# Antibody Fv variants against a bacterial DUF1905 domain-containing protein

Target, a bacterial DUF1905 domain-containing protein: MFVFDAELWIWDARRMDTWTFVTLPGDVSDEIRDLATPGAGFGSVKVRAGVGSSRWSTSVFPDKASGCYVLPVKAAIRKKEGVGPGDMIEVTVEVV

Starting Fv, with heavy (HC) and light (LC) chains each numbered sequentially: VH: QITLKESGPTLVKPTQTLTLTCTVSGFSLRLYWMHWIRQPPGKALEWLGVISFYGDTGYNAAFMSRLTITKDNSKNQVVLTMNNMDPVDTATYYCARLNIELQALDYWGQGTLVTVSS VL: DIQMTQSPSSLSASVGDRVTITCKASQDVYDWLAWYQQKPGKAPKLLIYDATTRATGVPDRFSGSGYGTDFTFTISSLQPEDIATYFCQQSRSDQPTFGQGTKLEIK

In silico complex, binder last:
Amino acid sequence: MFVFDAELWIWDARRMDTWTFVTLPGDVSDEIRDLATPGAGFGSVKVRAGVGSSRWSTSVFPDKASGCYVLPVKAAIRKKEGVGPGDMIEVTVEVV
Amino acid sequence: QITLKESGPTLVKPTQTLTLTCTVSGFSLRLYWMHWIRQPPGKALEWLGVISFYGDTGYNAAFMSRLTITKDNSKNQVVLTMNNMDPVDTATYYCARLNIELQALDYWGQGTLVTVSS
Amino acid sequence: DIQMTQSPSSLSASVGDRVTITCKASQDVYDWLAWYQQKPGKAPKLLIYDATTRATGVPDRFSGSGYGTDFTFTISSLQPEDIATYFCQQSRSDQPTFGQGTKLEIK
């Protein structure tokens, strides 16, 4: 179980239905990378994520630019928890 | 309206290279991961690989030595290349998009049948 | 690989019947399970994701349940337009796998 603060940020696309992420801290990303099973596929890691009272199953994805993982935070979760881009939030992540 | 359409040859000889193009409209390849999946006649669907919205790829271990997936965002095209085709590769080939929030393939193409025979 | 075993392989039912299809995963897939509908000659359509959540625009007669290894897809009252093949997909692993499908016909 990892617990950290991160800023919600918006994927810079020109479409109204774009994505919102948090970036996992470098140290958390390094630990998750060490826990990941090497193999075929993309290199995404399945997680149980948490923000506020919300818990859900999702993935963290490697981001080449930062060298960190990014976590998508769904619109439904953002609405329920009253958070949006630019907010600092406490995030929990458990590798499964 | 979201559409995906697979195009390419329907008949390929053994050892030849297959190239299939998925042409999309109604959404941006900059926002969605794109998958290739096939279904051999009478068998379950098999996942082949994926290309992310920033261009990174992942492949099924059983096929990875023979597969390349590329895309051109400006042409709305995703291309599957599969080398050294064999009759067992006869299948209907689909492209599909992944919605990363749903973690599911929310739109698929209609598929194109590729027959590999002499 | 995580194998998905779907049953039954085919099913015939009357309009208004409750229809149940199951998928069993060879390993724990938690709730990383989707259900798709494919009508003859058409592209597959997503019905259920996260094991239980209906996709936008999917009628409420379609539902999914389960967690872990055993999953159920239900049509509460079969309609004539529900003739299709239905299949599940796990995405727990980085290499998704699919059930072999259930062909549903109307009596």

All structures and binding effects described here were inferred by computation, not observed in experiments.

## Round 1: LC D94Q

LC D94 in CDR-L3 lay against target G41 and F42 and hydrogen-bonded to the backbone of F42 and G43. Its mutation to glutamine was predicted to be harmless, and the start remained the running best. Glutamine kept the G41 contact and the F42 hydrogen bond, suggesting that a neutral polar group could serve here.

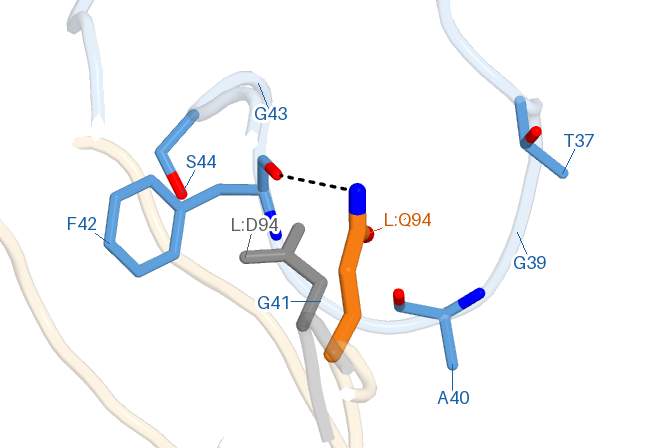
LC D94Q beside target residues G39 to S44, with the old side chain gray, the new one orange and the target blue. Each close-up shows one of several predicted models, with close polar atoms joined by dashes; the text counts only contacts that most of the models share.

## Round 2: HC I100F and HC Q103H

In CDR-H3, HC I100 touched target W19, F21 and F61, while HC Q103 contacted target T58 and hydrogen-bonded to S59 and the S57 backbone. The double mutant ranked far lower. Phenylalanine additionally reached target P72, but histidine only grazed the surface. Lost hydrogen bonds or aromatic crowding could have been responsible.

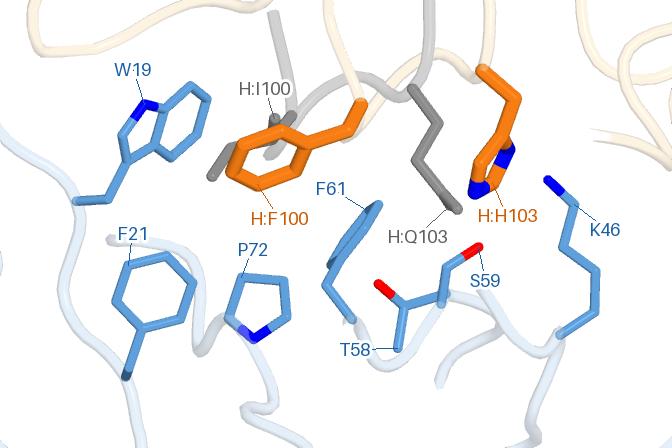
HC I100F and Q103H with target W19, F21, T58, S59, F61 and P72.

## Round 3: LC W32Y and LC D94M

LC W32 in CDR-L1 rested against target K46, S57 and V96, and LC D94 engaged the target's G41–G43 loop. Together, the mutations were predicted to impair binding. Tyrosine gave up V96 and bonded to the backbone of target V47 and T58, while methionine touched only target A40. The new bonds apparently did not offset the losses, though neither mutation was isolated.

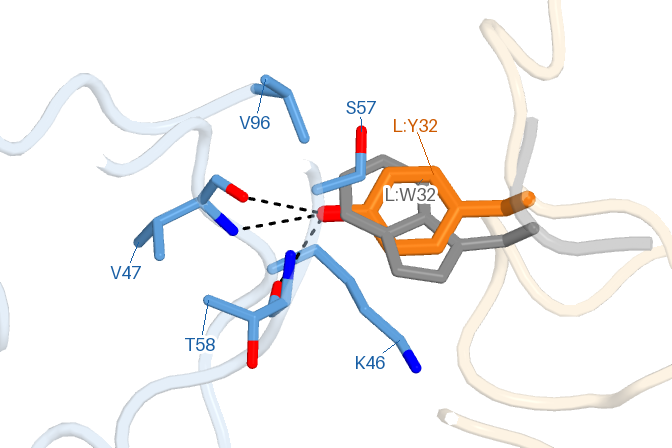
LC W32Y with target K46, V47, S57, T58 and V96.

## Round 4: HC E101L

HC E101 in CDR-H3 contacted target W19 and K74. Leucine brought a predicted loss. It retained both contacts and added target P72, but removing a negative charge beside K74 probably cost more than the extra packing returned.

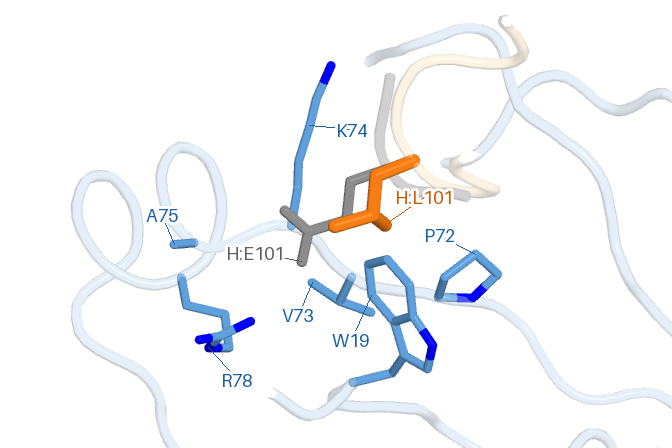
HC E101L with target W19, P72, K74 and R78.

## Round 5: HC L31D

HC L31 in CDR-H1 touched target R15 and T18, and its backbone hydrogen-bonded to target W19. Aspartate was predicted to improve binding, and this variant became the running best. It preserved the backbone bond while adding a salt bridge to R15 and a hydrogen bond to target W11. A carboxylate likely suited these donors better than a hydrocarbon did.

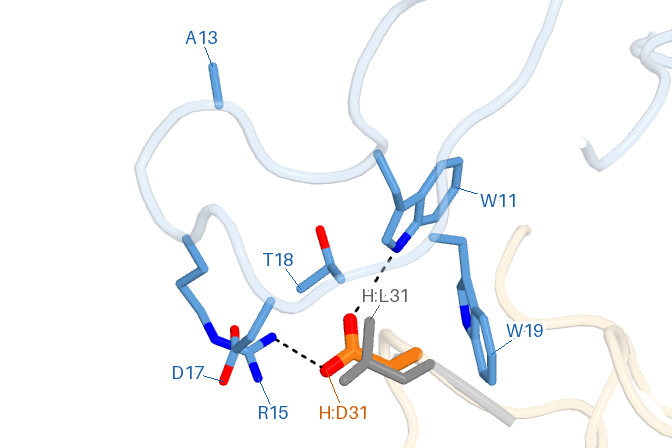
HC L31D with target W11, R15, T18 and W19.

## Round 6: HC E101R

In the running best, HC E101 touched target W19 and K74, bonded to the A75 backbone and formed a salt bridge with R78. Arginine was predicted to be very harmful. The Fv adopted a different pose, with the arginine against target W11. Repulsion from K74 and R78 was a plausible cause, consistent with the milder penalty for uncharged leucine.

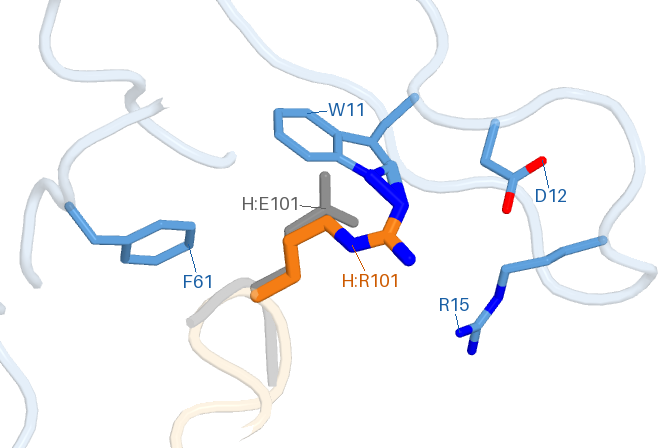
HC E101R, with the old binder laid onto the new pose, near target W11, D12, R15 and F61.

## Round 7: LC D94W

LC D94 touched only target G41 in the running best. With tryptophan there, the design ranked lower. The ring spread across target A40, G41 and F42, yet this stretch of backbone seemed to favor a smaller polar partner over broader coverage.

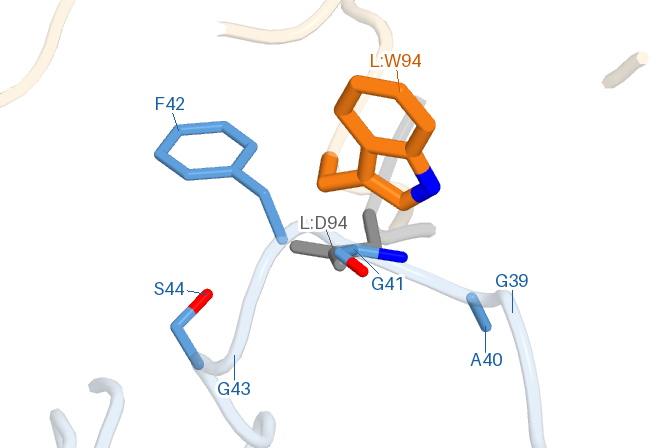
LC D94W with target residues G39 to S44.

## Round 8: LC Y30W and LC W32Y

In CDR-L1, LC Y30 touched target V96, and LC W32 covered target K46, S57, T58 and V96. Swapping the aromatics produced a large predicted loss. The complex could not be modelled reliably, so contacts offered no explanation.

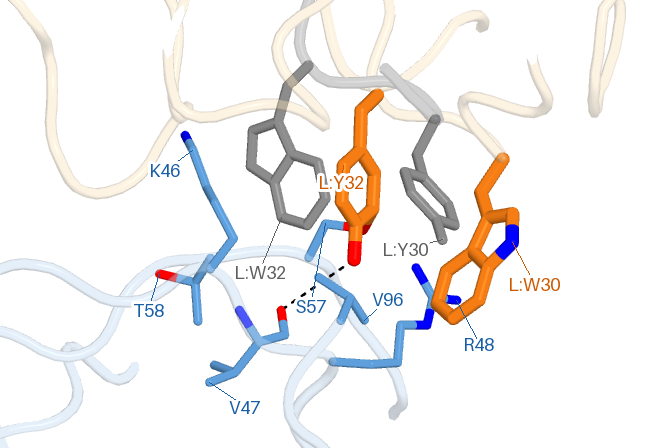
LC Y30W and W32Y with target K46, S57, T58 and V96.

## Round 9: HC Q103L and LC W32E

HC Q103 hydrogen-bonded to target S59 and the S57 backbone, beside the patch covered by LC W32. Mutating both was predicted to impair binding severely. Leucine touched target T58 and F61 without hydrogen bonds, and glutamate engaged only target K46, forming a salt bridge. That charge pair probably could not replace the lost polar bonds and aromatic surface.

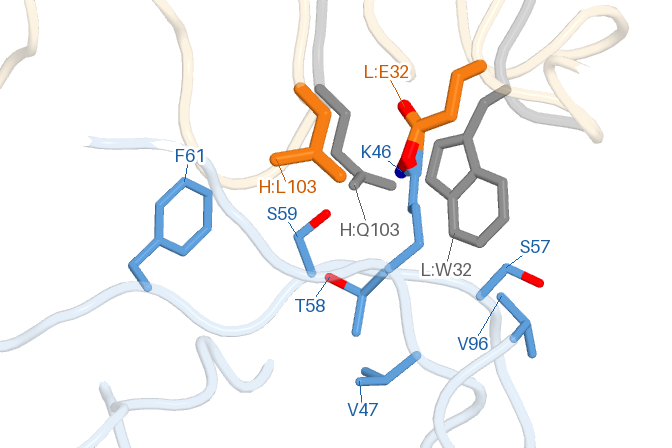
HC Q103L and LC W32E with target K46, S57, T58, S59, F61 and V96.

## Round 10: LC D94I

Isoleucine replaced LC D94 next to target G41. The variant ranked far lower, and its placement on the target was uncertain. With glutamine tolerated and the methionine, tryptophan and isoleucine variants disfavored, the position appeared to need a polar side chain.

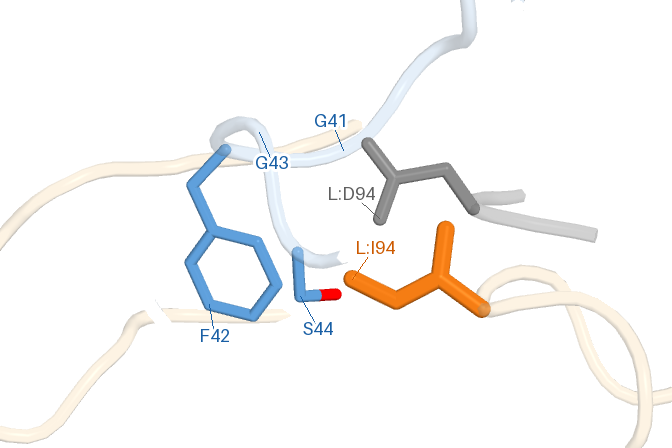
LC D94I with target residues G41 to S44.

## Round 11: HC F53W and LC L33F

HC F53 in CDR-H2 touched only target W11 in the running best, and LC L33 in CDR-L1 had no consistent target contact. The pair was predicted to be helpful, and both mutations were carried forward. Tryptophan reached target W11, F21 and F61, whereas LC F33 stayed off the interface. Better filling of the aromatic patch was a possible reason, although an indirect LC contribution could not be excluded.

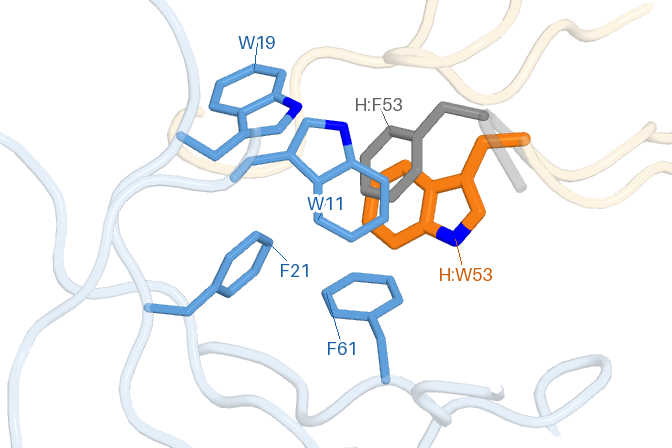
HC F53W with target W11, W19, F21 and F61.

## Round 12: HC D31S and HC L98F

HC D31 bonded to target W11, R15 and W19, while HC L98 in CDR-H3 lacked a stable target partner. The double mutant ranked about level with the running best and was not kept. Serine retained only the backbone bond to W19, and phenylalanine gained no lasting contact. The contacts did not explain this tolerance; polarity at HC 31 may have sufficed, or HC F98 may have compensated.

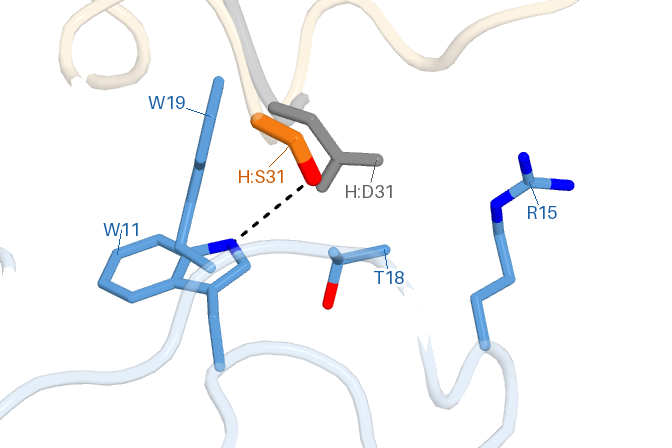
HC D31S with target W11, R15, T18 and W19.

## Round 13: HC M34I

HC M34 in CDR-H1 made no persistent contact with the target. Isoleucine was predicted to be harmless but was not adopted. It also stayed clear of the target, which probably explained the neutral result.

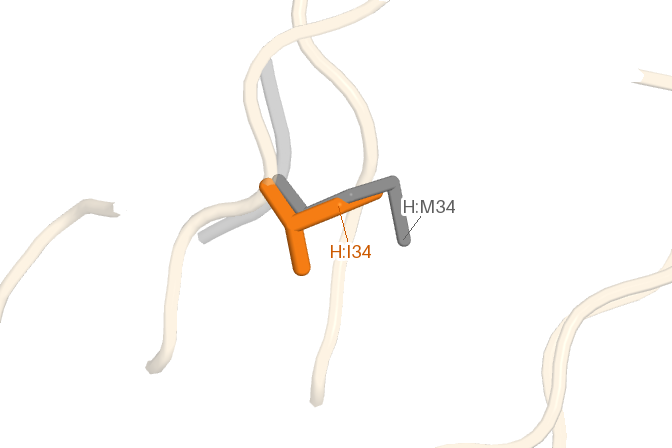
HC M34I, with no target residue near enough to draw.

## Round 14: HC W53I and LC S91K

HC W53 lay against target W11, F21 and F61, and LC S91 in CDR-L3 bonded through its backbone to target K46. A large predicted loss followed their mutation. Isoleucine reached only W11, while lysine kept the backbone bond. Reduced aromatic packing, a positive charge near K46, or both may have contributed.

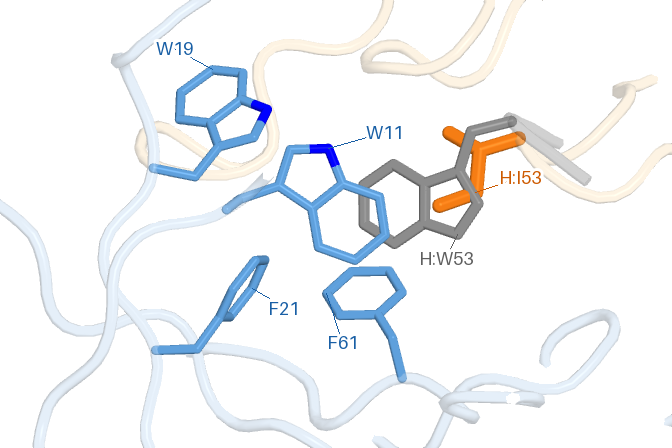
HC W53I with target W11, W19, F21 and F61.

## Round 15: HC W33I

HC W33 in CDR-H1 contacted target F42 and F61. Isoleucine gave a predicted gain and entered the running best. It kept both partners, while HC S52 gained contact with F42 and the HC R30 backbone bonded to target W11. The smaller side chain may have let the loops settle better, though other contacts were lost and the cause remained unclear.

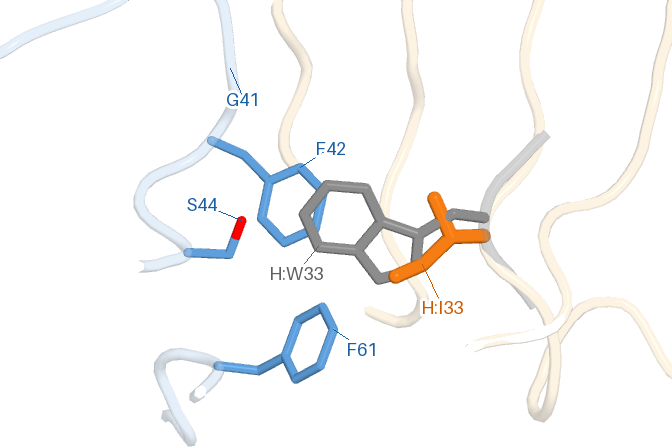
HC W33I with target G41, F42, S44 and F61.

## Round 16: HC Y54W

HC Y54 in CDR-H2 touched target W11 and K64 and hydrogen-bonded to D63. Tryptophan left predicted binding essentially unchanged, so tyrosine stayed. The new ring rested on W11 and D63 without the hydrogen bond, suggesting that either aromatic was adequate.

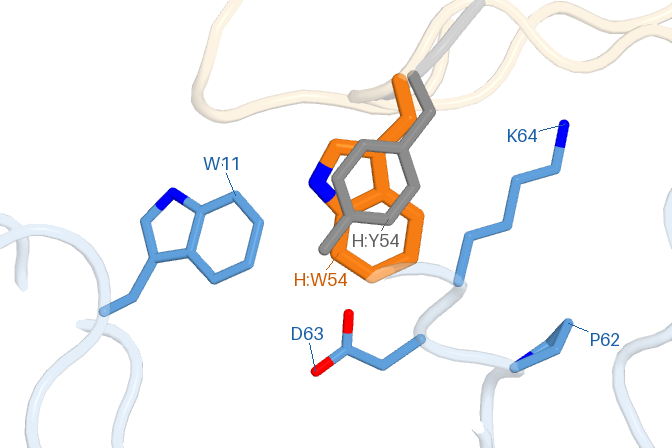
HC Y54W with target W11, P62, D63 and K64.

## Round 17: LC S91A

LC S91 hydrogen-bonded to target K46 through its main chain. Alanine ranked about the same, and the running best stood. The bond persisted, presumably because it did not require the serine hydroxyl.

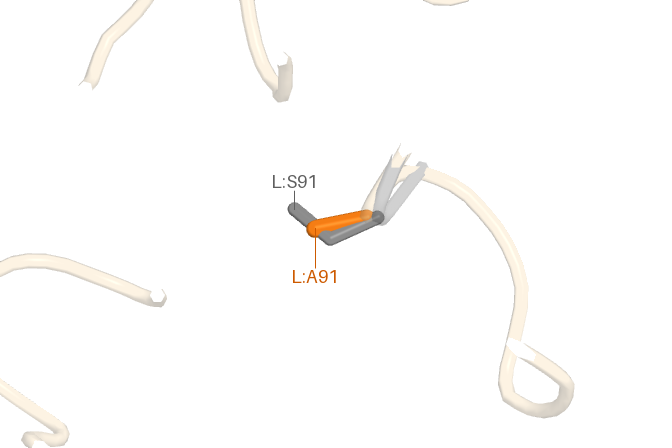
LC S91A, with no target residue near enough to draw.

## Overall best design and target preferences

The best design carried HC L31D, HC W33I, HC F53W and LC L33F. It ranked far higher than the start, and its interface was predicted with confidence.

Its sequence: VH: QITLKESGPTLVKPTQTLTLTCTVSGFSLRDYIMHWIRQPPGKALEWLGVISWYGDTGYNAAFMSRLTITKDNSKNQVVLTMNNMDPVDTATYYCARLNIELQALDYWGQGTLVTVSS VL: DIQMTQSPSSLSASVGDRVTITCKASQDVYDWFAWYQQKPGKAPKLLIYDATTRATGVPDRFSGSGYGTDFTFTISSLQPEDIATYFCQQSRSDQPTFGQGTKLEIK

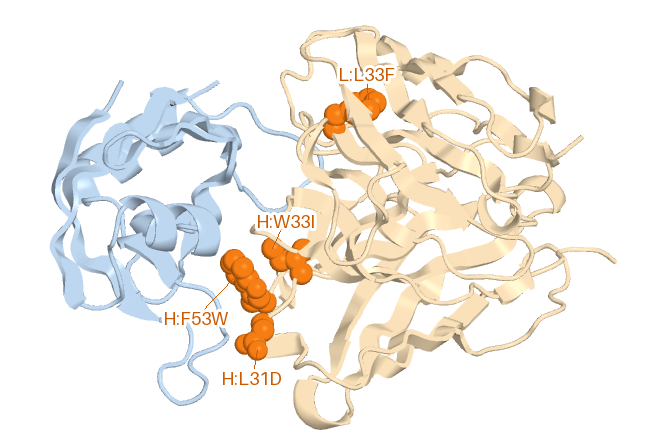
The whole final complex, with the target pale blue, the binder pale orange and side chains differing from the start as orange spheres.

The predictions favored a hydrophobic center fitted to the target's aromatic residues: HC W53 against W11, F21 and F61, HC I100 against W19, F21 and F61, and isoleucine rather than tryptophan at HC 33 against F42 and F61. Around it, they favored acidic side chains facing basic ones, with HC E101 near target K74 and R78 and HC D31 near target R15, although serine was tolerated at HC 31 alongside HC L98F. Aspartate or glutamine at LC 94 suited the target's glycine-rich loop. Hydrogen bonding from HC Q103 and the broad ring of LC W32 also appeared worth keeping near target S57 and T58, on the evidence of paired mutations only.

The predictions argued against leucine and especially arginine at HC 101, and against hydrophobic side chains at LC 94. Combinations that replaced LC W32, HC Q103 or HC W53 were also predicted to be harmful, even when they formed new contacts.